Student: The target is a transglycosylase SLT domain-containing protein from Streptomyces, with this sequence: MRRRIRAVFIEAPDRAVAIADCQSFLDPPHILPNINGTRNWGLFQISDARLKELGGTPGKALDPEWNIHAAKRLWSRDRDFGDWPHCDRAFRGSPSPSPSP

The starting binder is an antibody Fv: VH: DVQLQESGPSLVKPSQTLSLTCSVTGDSDEDFLWSWIRKFPGNRLEYMGYVLGSGYTYYNPSLKSRISITRDTSKNQYYLDLNSVTTEDTATYYCANDFFDYWGQGTLVTVSA VL: DIVLTQSPATLSVTPGNSVSLSCRASQSVYIYLHWYQQKSHESPRLLIKFASILESGIPSRFSGSGSGTDFTLSINSVETEDFGMYFCQQVYRSPTTFGGGTKLEIK

This is the structural model for those sequences.
């Protein structure tokens, strides 16, 4: 799994792996429910709202290749991990496994 | 509201395949996946796995070589197959919806020679 | 797997008194913990979701608290219909896991 993430995130390979590990434990079928009745899906915990923006489905989001590339598209907007603020902050010393945006 | 009901045989012989059906009625439009859970004698609950409407599956690693979960979306039915059963698979089997707010009534399956 | 340890295993109470049930996780599950009631020959009934949110249709005498590794289900003024099994479930990490249960029985 780590090699597949690094191959897509060539600009920040270690940080992308760390975000995915924090978000899902590098576990492609990981689904985290949210209080508002939405879900975060897969390796990078893509939200229902982001799935809709990207033209995805729950089944696609649990496919590792689709999820990694979806995360790269989200990352490419600002060229940072701002879509994953809790795990991005955790990279600085404290884990925060709250659902990504 | 969603209603779930488990069905299948109540007695299965060792080494056979345990096969159960979960029938879903009512409004299920907000549910994306369906789960199987079992309760052993002594009140231990074990999550078995899920299936999405698309057919994507997750299986508990403890069962991965023996379990299969499938679906027929036209019938709104979800199926559990557990292969090579032993007496340790004797349990009450439940199906449940996405957020676990709706459960079937449960079906007791006894594995006995 | 995340292990959930419930205590006590059995809790005897006179109706009208209040009780607290404990669930402890082997690692942090943050707020991703649910509570269920199960009476004899019935299916589990969701009571509390996300550690503290009361499920629709559940009496307000039930409440949940805690985060991380230590969680509590409280029943204020236990009624006769409340006797049965109580389970916690973590939904933070796959596979989802359940506690061993607490039996609430009449004293």
């Amino acid at each position: 799994m780590r090699r597949r993430i690094r191959a897509v995130f060539i600009e920040a390979p270690d940080r992308a792996v760390a975000i995915a590990d924090c978000q899902s434990f590098l576990d492609p079928p990981h689904i985290l429910p949210n209080i508002n009745g939405t879900r975060n899906w897969g390796l990078f915990q893509i939200s229902d709202a982001r799935l809709k923006e990207l033209g995805g489905t729950p089944g696609k989001a649990l496919d590792p290749e689709w999820n990694i590339h979806a995360a790269k598209r989200l990352w490419s907007r600002d060229r940072d991990f701002g879509d994953w603020p809790h795990c991005d902050r955790a990279f600085r010393g404290s884990p925060s496994p709250s659902p990504s945006p | 509201d969603v209603q779930l009901q488990e069905s299948g045989p109540s007695l299965v012989k060792p080494s056979q395949t345990l096969s159960l059906t979960c029938s879903v009625t009512g409004d299920s439009d907000e549910d994306f996946l369906w789960s199987w859970i079992r309760k052993f004698p002594g009140n231990r609950l074990e999550y078995m796995g899920y299936v999405l409407g698309s057919g994507y599956t997750y299986y508990n690693p403890s069962l991965k070589s023996r379990i299969s979960i499938t679906r027929d979306t036209s019938k709104n039915q979800y199926y559990l197959d557990l292969n090579s059963v032993t007496t340790e698979d004797t349990a009450t089997y439940y199906c449940a919806n996405d957020f676990f707010d709706y459960w079937g009534q449960g079906t007791l399956v006894t594995v006995s020679a | 797997d995340i292990v959930l340890t419930q205590s006590p295993a059995t809790l005897s109470v006179t109706p009208g008194n209040s009780v607290s049930l404990s669930c402890r996780a082997s690692q942090s599950v943050y707020i991703y913990l649910h509570w269920y009631q199960q009476k004899s020959h019935e299916s589990p009934r969701l009571l509390i979701k996300f550690a503290s949110i009361l499920e629709s249709g559940i009496p307000s005498r039930f409440s949940g608290s805690g985060s991380g590794t230590d969680f509590t289900l409280s029943i204020n003024s236990v009624e006769t219909e409340d006797f049965g099994m109580y389970f916690c479930q973590q939904v933070y990490r796959s596979p989802t896991t359940f506690g061993g249960g607490t039996k609430l029985e009449i004293k």

Where do they meet?

Tutor: Mostly along the target's stretch from Phe25 to Trp41, with Pro58 and Leu62 in a nearby helix. VL covers target Phe25 and Leu32 through Ile35, while VH meets Pro29, Ile31, Arg39 and the helix. Binder residues are labelled VH or VL, and numbering runs sequentially along each chain. All structures and binding effects here are computed predictions, so experiments might show something different.

Student: VL Phe50 lies against target Pro33, Asn34 and Ile35. What does Phe50Tyr do?

Tutor: That variant is predicted to bind more weakly than the start. Tyrosine keeps those contacts and adds hydrogen bonds to the backbone of target Pro33 and Asn34. Perhaps they fail to repay the cost of taking its hydroxyl out of water.

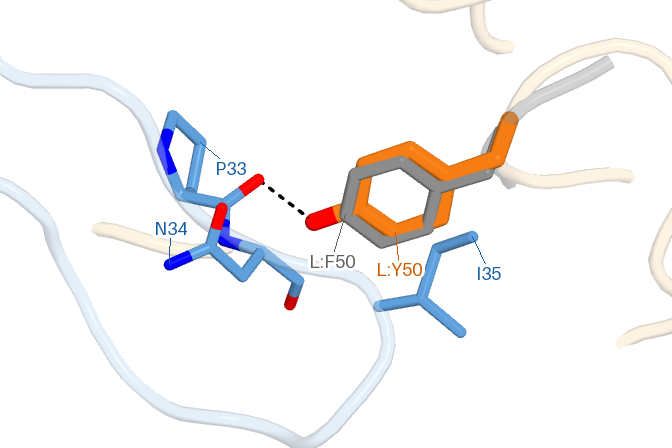
VL Phe50Tyr beside target Pro33, Asn34 and Ile35, with the old side chain gray, the new one orange and target residues blue. Throughout, dashed lines are the polar contacts of just the one model drawn; the discussion ignores those that don't recur across predictions.

Student: What about VH Phe32Asp/VL Phe50Lys? VH Phe32 rests on target Arg39 and Trp41.

Tutor: The pair is predicted to bind far more weakly than the start, and its placement is uncertain. Trading aromatic rings for charges probably sacrifices packing, but neither replacement can be blamed alone.

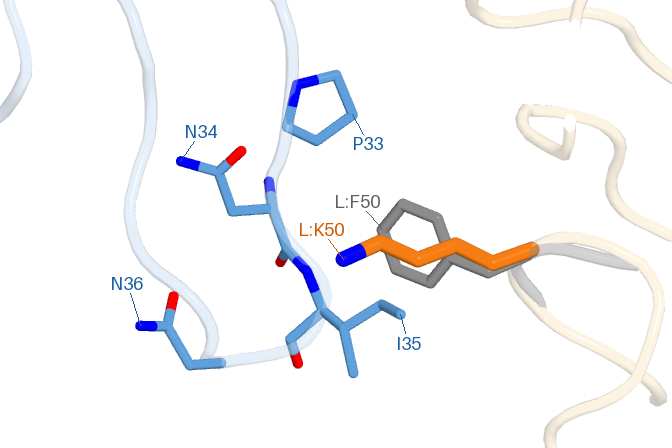
VL Phe50Lys, overlaid on the earlier design's pose, near target Pro33 through Asn36.

Student: VH Tyr56 touches target Pro29 and Leu62, and VL Arg93 touches target Phe25. How does VH Tyr56Ser/VL Arg93Leu fare?

Tutor: Predicted binding is much weaker than for the start. With no reliable pose, the contacts cannot tell us which replacement matters.

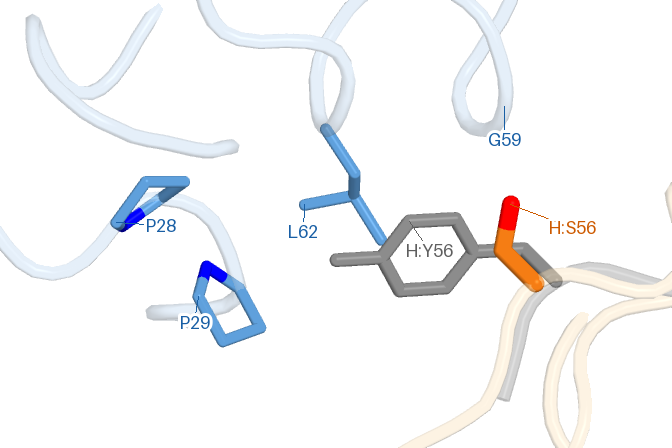
VH Tyr56Ser with target Pro28, Pro29, Gly59 and Leu62.

Student: And VL Phe50Asp alone, replacing the ring over target Pro33 to Ile35?

Tutor: It is predicted to bind far more weakly, so the start remains the current lead. No clear binding arrangement emerges. A short, charged side chain is probably a poor cover for this largely nonpolar patch.

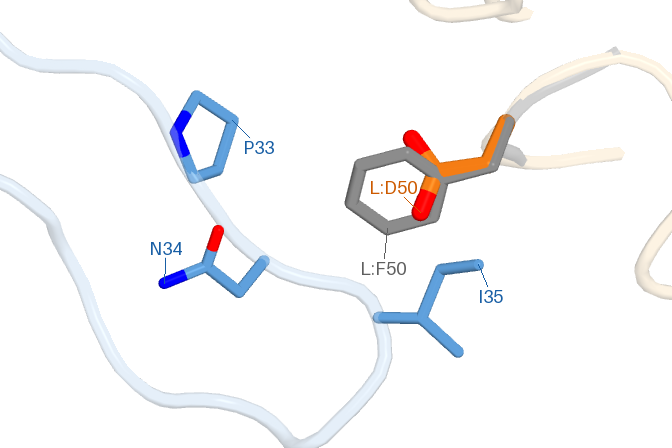
VL Phe50Asp, overlaid on the earlier design's pose, beside target Pro33, Asn34 and Ile35.

Student: VH Ser28 has no consistent contact with the target. What happens with Ser28Val?

Tutor: This variant is predicted to bind more tightly and becomes the current lead. Valine makes no consistent contact either, but VH Asp31 now meets target Pro58, and VH Tyr50 reaches target Leu62. The effect may be indirect, through how the loop sits.

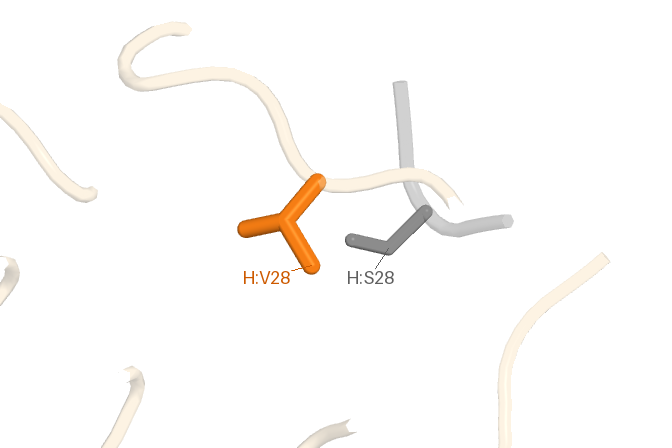
VH Ser28Val, with no target residue near enough to draw.

Student: VH Phe99 sits against target Pro33, Gly37 and Arg39. What about Phe99Leu?

Tutor: It is predicted to bind more weakly than the current lead, so phenylalanine stays. Leucine keeps none of those contacts steadily, though that alone may not explain the result.

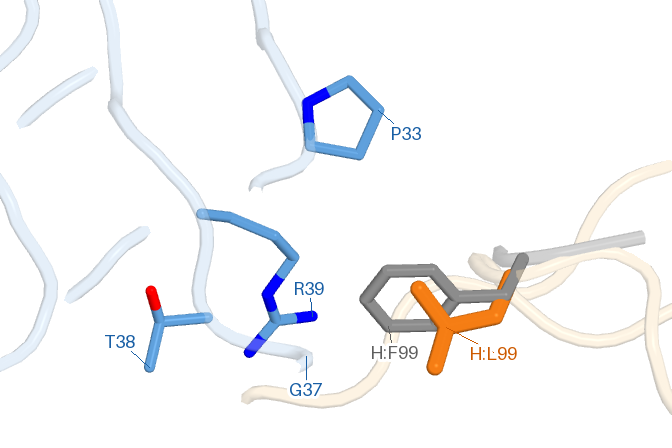
VH Phe99Leu with target Pro33, Gly37, Thr38 and Arg39.

Student: VH Tyr50 touches target Ile31 and Leu62 and hydrogen-bonds to the backbone of Pro29. What does Tyr50Phe do?

Tutor: It is predicted to bind more tightly, and it joins VH Ser28Val in the current lead. The hydrogen bond goes, while the ring still lies against target Ile31 and Leu62. Between such nonpolar neighbours, burying the hydroxyl may cost more than its bond returns.

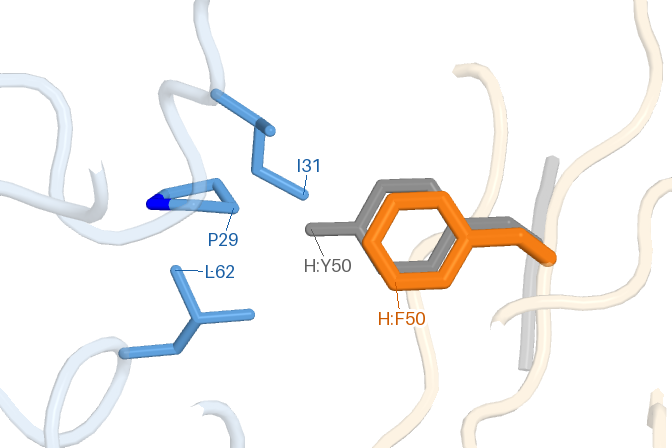
VH Tyr50Phe among target Pro29, Ile31 and Leu62.

Student: And VH Tyr56Val, where the tyrosine meets target Pro29 and Leu62?

Tutor: Predicted binding is about the same, and the replacement is not kept. Valine contacts target Gly59 and Leu62, while VH Leu52 picks up target Trp41. The new packing may offset the old.

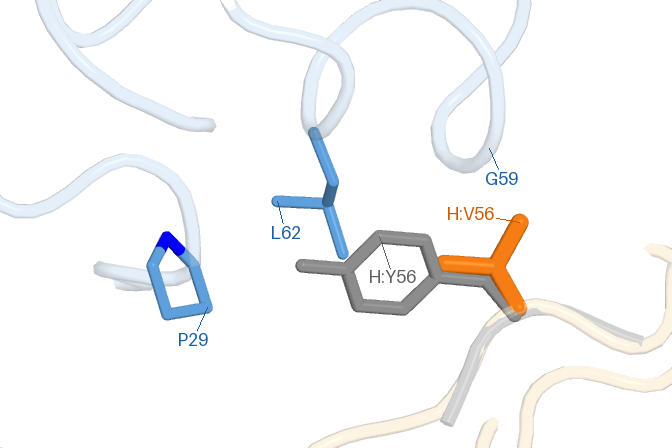
VH Tyr56Val near target Pro29, Gly59 and Leu62.

Student: VH Asp31 touches target Pro58, and VH Phe99 covers target Pro33, Gly37 and Arg39. What about VH Asp31Met/Phe99Tyr?

Tutor: This variant is predicted to bind more weakly than the current lead. Methionine still touches target Pro58. Tyrosine stays against target Gly37 and Arg39 and hydrogen-bonds to the Gly37 backbone, but leaves Pro33. That could be a poor trade, although the methionine might equally be responsible.

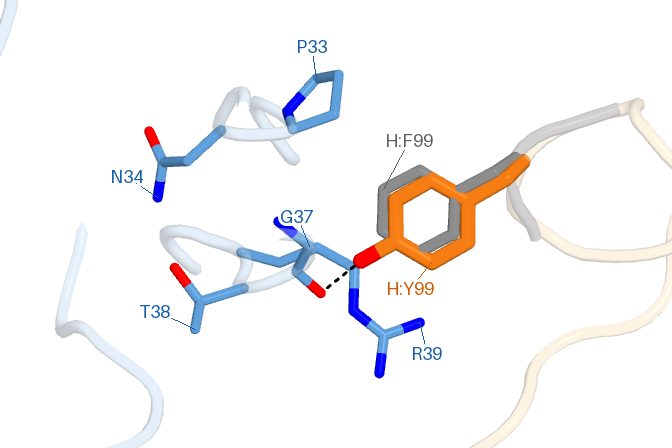
VH Phe99Tyr with target Pro33, Asn34, Gly37, Thr38 and Arg39.

Student: VH Phe50 lies on target Ile31 and Leu62, and VH Asp98 has a salt bridge and a backbone hydrogen bond with target Arg39. How does VH Phe50Glu/Asp98Glu do?

Tutor: It is predicted to bind much more weakly. VH Glu98 preserves the interactions with target Arg39, whereas VH Glu50 only grazes target Ile31. A charge replacing the ring at a nonpolar patch is the likelier cause, though the pair does not isolate it.

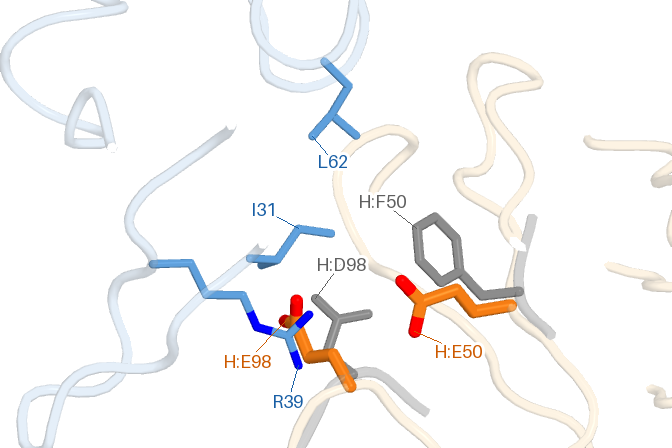
VH Phe50Glu/Asp98Glu with target Ile31, Arg39 and Leu62.

Student: VL Arg93 leans on target Phe25. What about Arg93Lys?

Tutor: There is essentially no change in predicted binding, so arginine stays. Lysine also rests on target Phe25, and VH Leu52 gains target Trp41. Either long, positive side chain seems to serve.

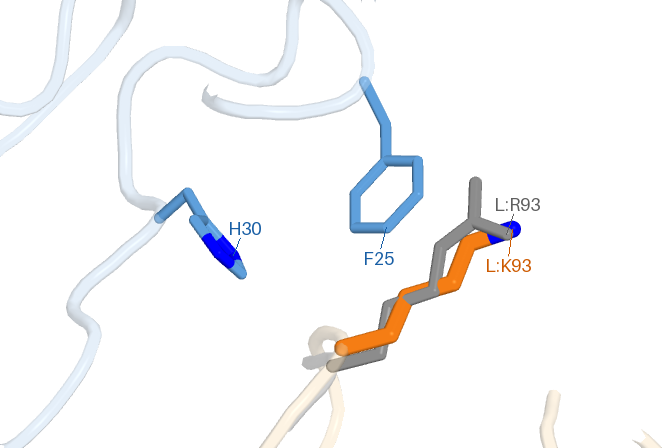
VL Arg93Lys beside target Phe25 and His30.

Student: What does VL Phe50Gln do to the contact with target Pro33, Asn34 and Ile35?

Tutor: The variant is predicted to bind far more weakly than the current lead. Glutamine hydrogen-bonds to the backbone of target Pro33 and Asn34 but packs only against Ile35, while VL Tyr92 gains contact with target Leu32. Together with the tyrosine and aspartate results, this suggests the patch prefers a wholly nonpolar ring to polar partners.

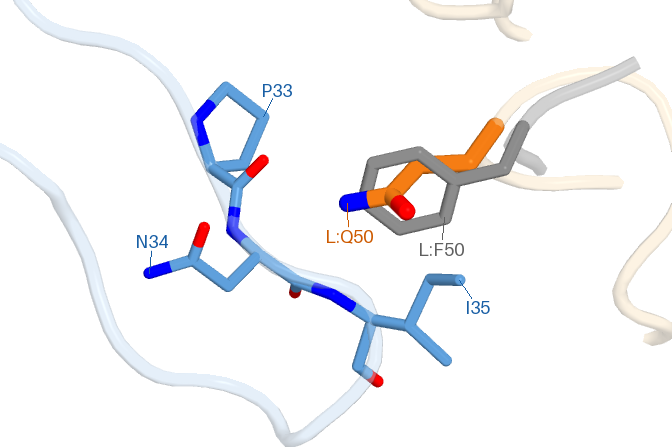
VL Phe50Gln with target Pro33, Asn34 and Ile35.

Student: In the current lead, VL Tyr30 touches Ser98 and Pro99 in the target's tail. What about Tyr30Phe?

Tutor: It is predicted to bind about equally well and is not carried forward. Phenylalanine keeps those contacts and adds target Pro97, so the hydroxyl appears to matter little.

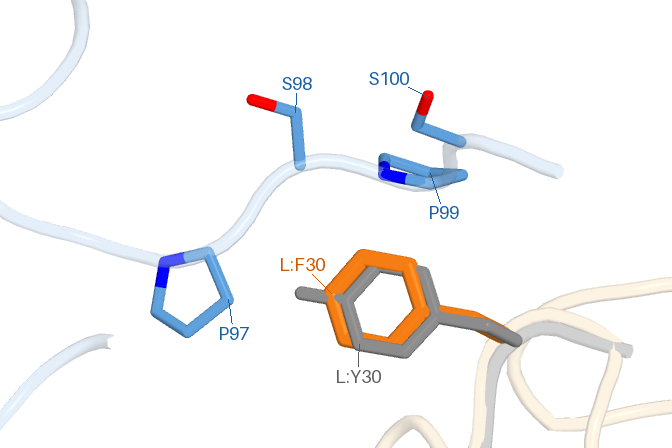
VL Tyr30Phe along target Pro97, Ser98, Pro99 and Ser100.

Student: And VH Tyr56Ser/Phe99Ser? The first ring meets target Pro29 and Leu62, the second target Pro33, Gly37 and Arg39.

Tutor: Predicted binding is roughly unchanged, and the current lead stands. VH Ser56 just brushes target Gly59 and Leu62, VH Ser99 hardly reaches target Arg39, and VH Leu52 gains target Trp41. The contacts do not explain why losing both rings is tolerated when VH Phe99Leu is not.

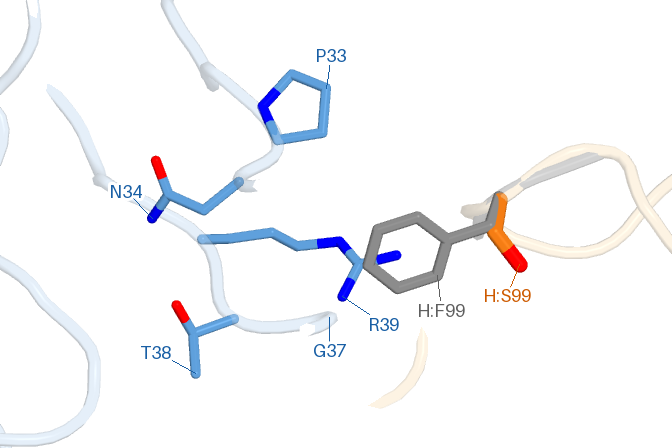
VH Phe99Ser near target Pro33, Asn34, Gly37, Thr38 and Arg39.

Student: What about VH Phe50Tyr/Asp98Asn, changing the ring on target Ile31 and Leu62 and the salt bridge partner of target Arg39?

Tutor: That pair is predicted to bind far more weakly, with no dependable pose. It restores a hydroxyl that was already less favorable and removes the charge facing target Arg39. The size of the drop suggests the salt bridge matters, but no variant tests VH Asp98Asn alone.

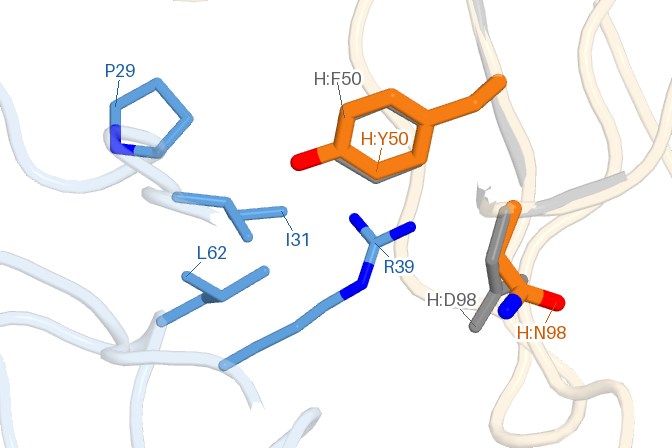
VH Phe50Tyr/Asp98Asn, overlaid on the earlier design's pose, with target Pro29, Ile31, Arg39 and Leu62.

Student: VL Tyr32 rests on target Leu32, and VL Ser94 skims target Asp27 and Pro29. What does VL Tyr32Trp/Ser94Asn do?

Tutor: It is predicted to bind more tightly and becomes the current lead. Tryptophan spans target Leu32, Pro33, Pro99 and Pro101 and hydrogen-bonds to the Pro33 backbone. Asparagine hydrogen-bonds to target Asp27 and the Pro29 backbone. Elsewhere, VH Leu52 gains target Trp41, and VH Asp98 loses its backbone hydrogen bond to target Arg39 but keeps the salt bridge. Both larger side chains plausibly help by reaching farther, though their shares cannot be separated.

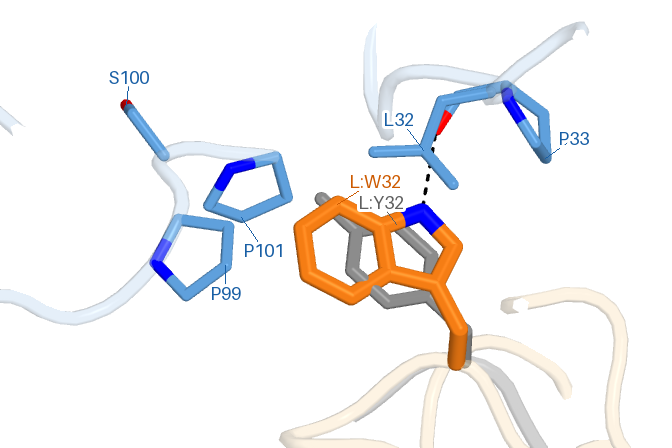
VL Tyr32Trp with target Leu32, Pro33, Pro99, Ser100 and Pro101.

Student: Which design comes out best overall?

Tutor: The one combining VH Ser28Val/Tyr50Phe with VL Tyr32Trp/Ser94Asn. It is predicted to bind far more tightly than the start, with a confidently modelled interface. Its sequence is: VH: DVQLQESGPSLVKPSQTLSLTCSVTGDVDEDFLWSWIRKFPGNRLEYMGFVLGSGYTYYNPSLKSRISITRDTSKNQYYLDLNSVTTEDTATYYCANDFFDYWGQGTLVTVSA VL: DIVLTQSPATLSVTPGNSVSLSCRASQSVYIWLHWYQQKSHESPRLLIKFASILESGIPSRFSGSGSGTDFTLSINSVETEDFGMYFCQQVYRNPTTFGGGTKLEIK

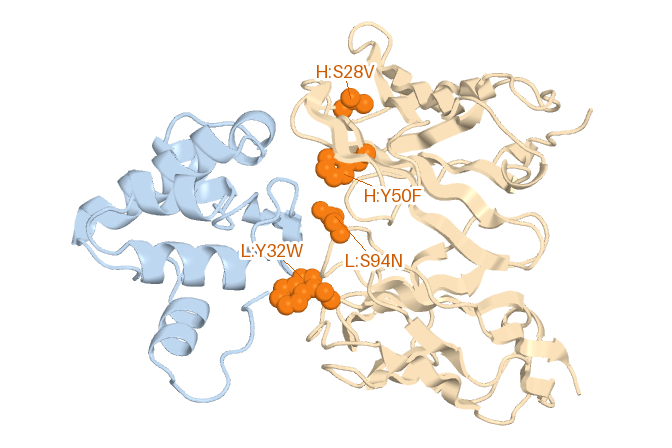
The final complex, with the target pale blue, the binder pale orange and side chains that differ from the start as orange spheres.

Student: So what does this target want from a binder?

Tutor: The predictions favor nonpolar rings on its hydrophobic patches: VL Phe50 over target Pro33 to Ile35, and VH Phe50 against target Ile31 and Leu62. They also appear to favor a negative charge, VH Asp98, opposite target Arg39. A broad aromatic, VL Trp32, reaching the target's prolines is favored together with a polar VL Asn94 beside target Asp27, and VH Val28 seems to help indirectly.

There is more freedom at VH 56, VL 30 and VL 93, which accept valine, phenylalanine and lysine respectively. Evidence at VH 99 is mixed, making phenylalanine the cautious choice. Above all, the predictions argue against polar or charged groups at position 50 of either chain, even where they add hydrogen bonds to the target's backbone.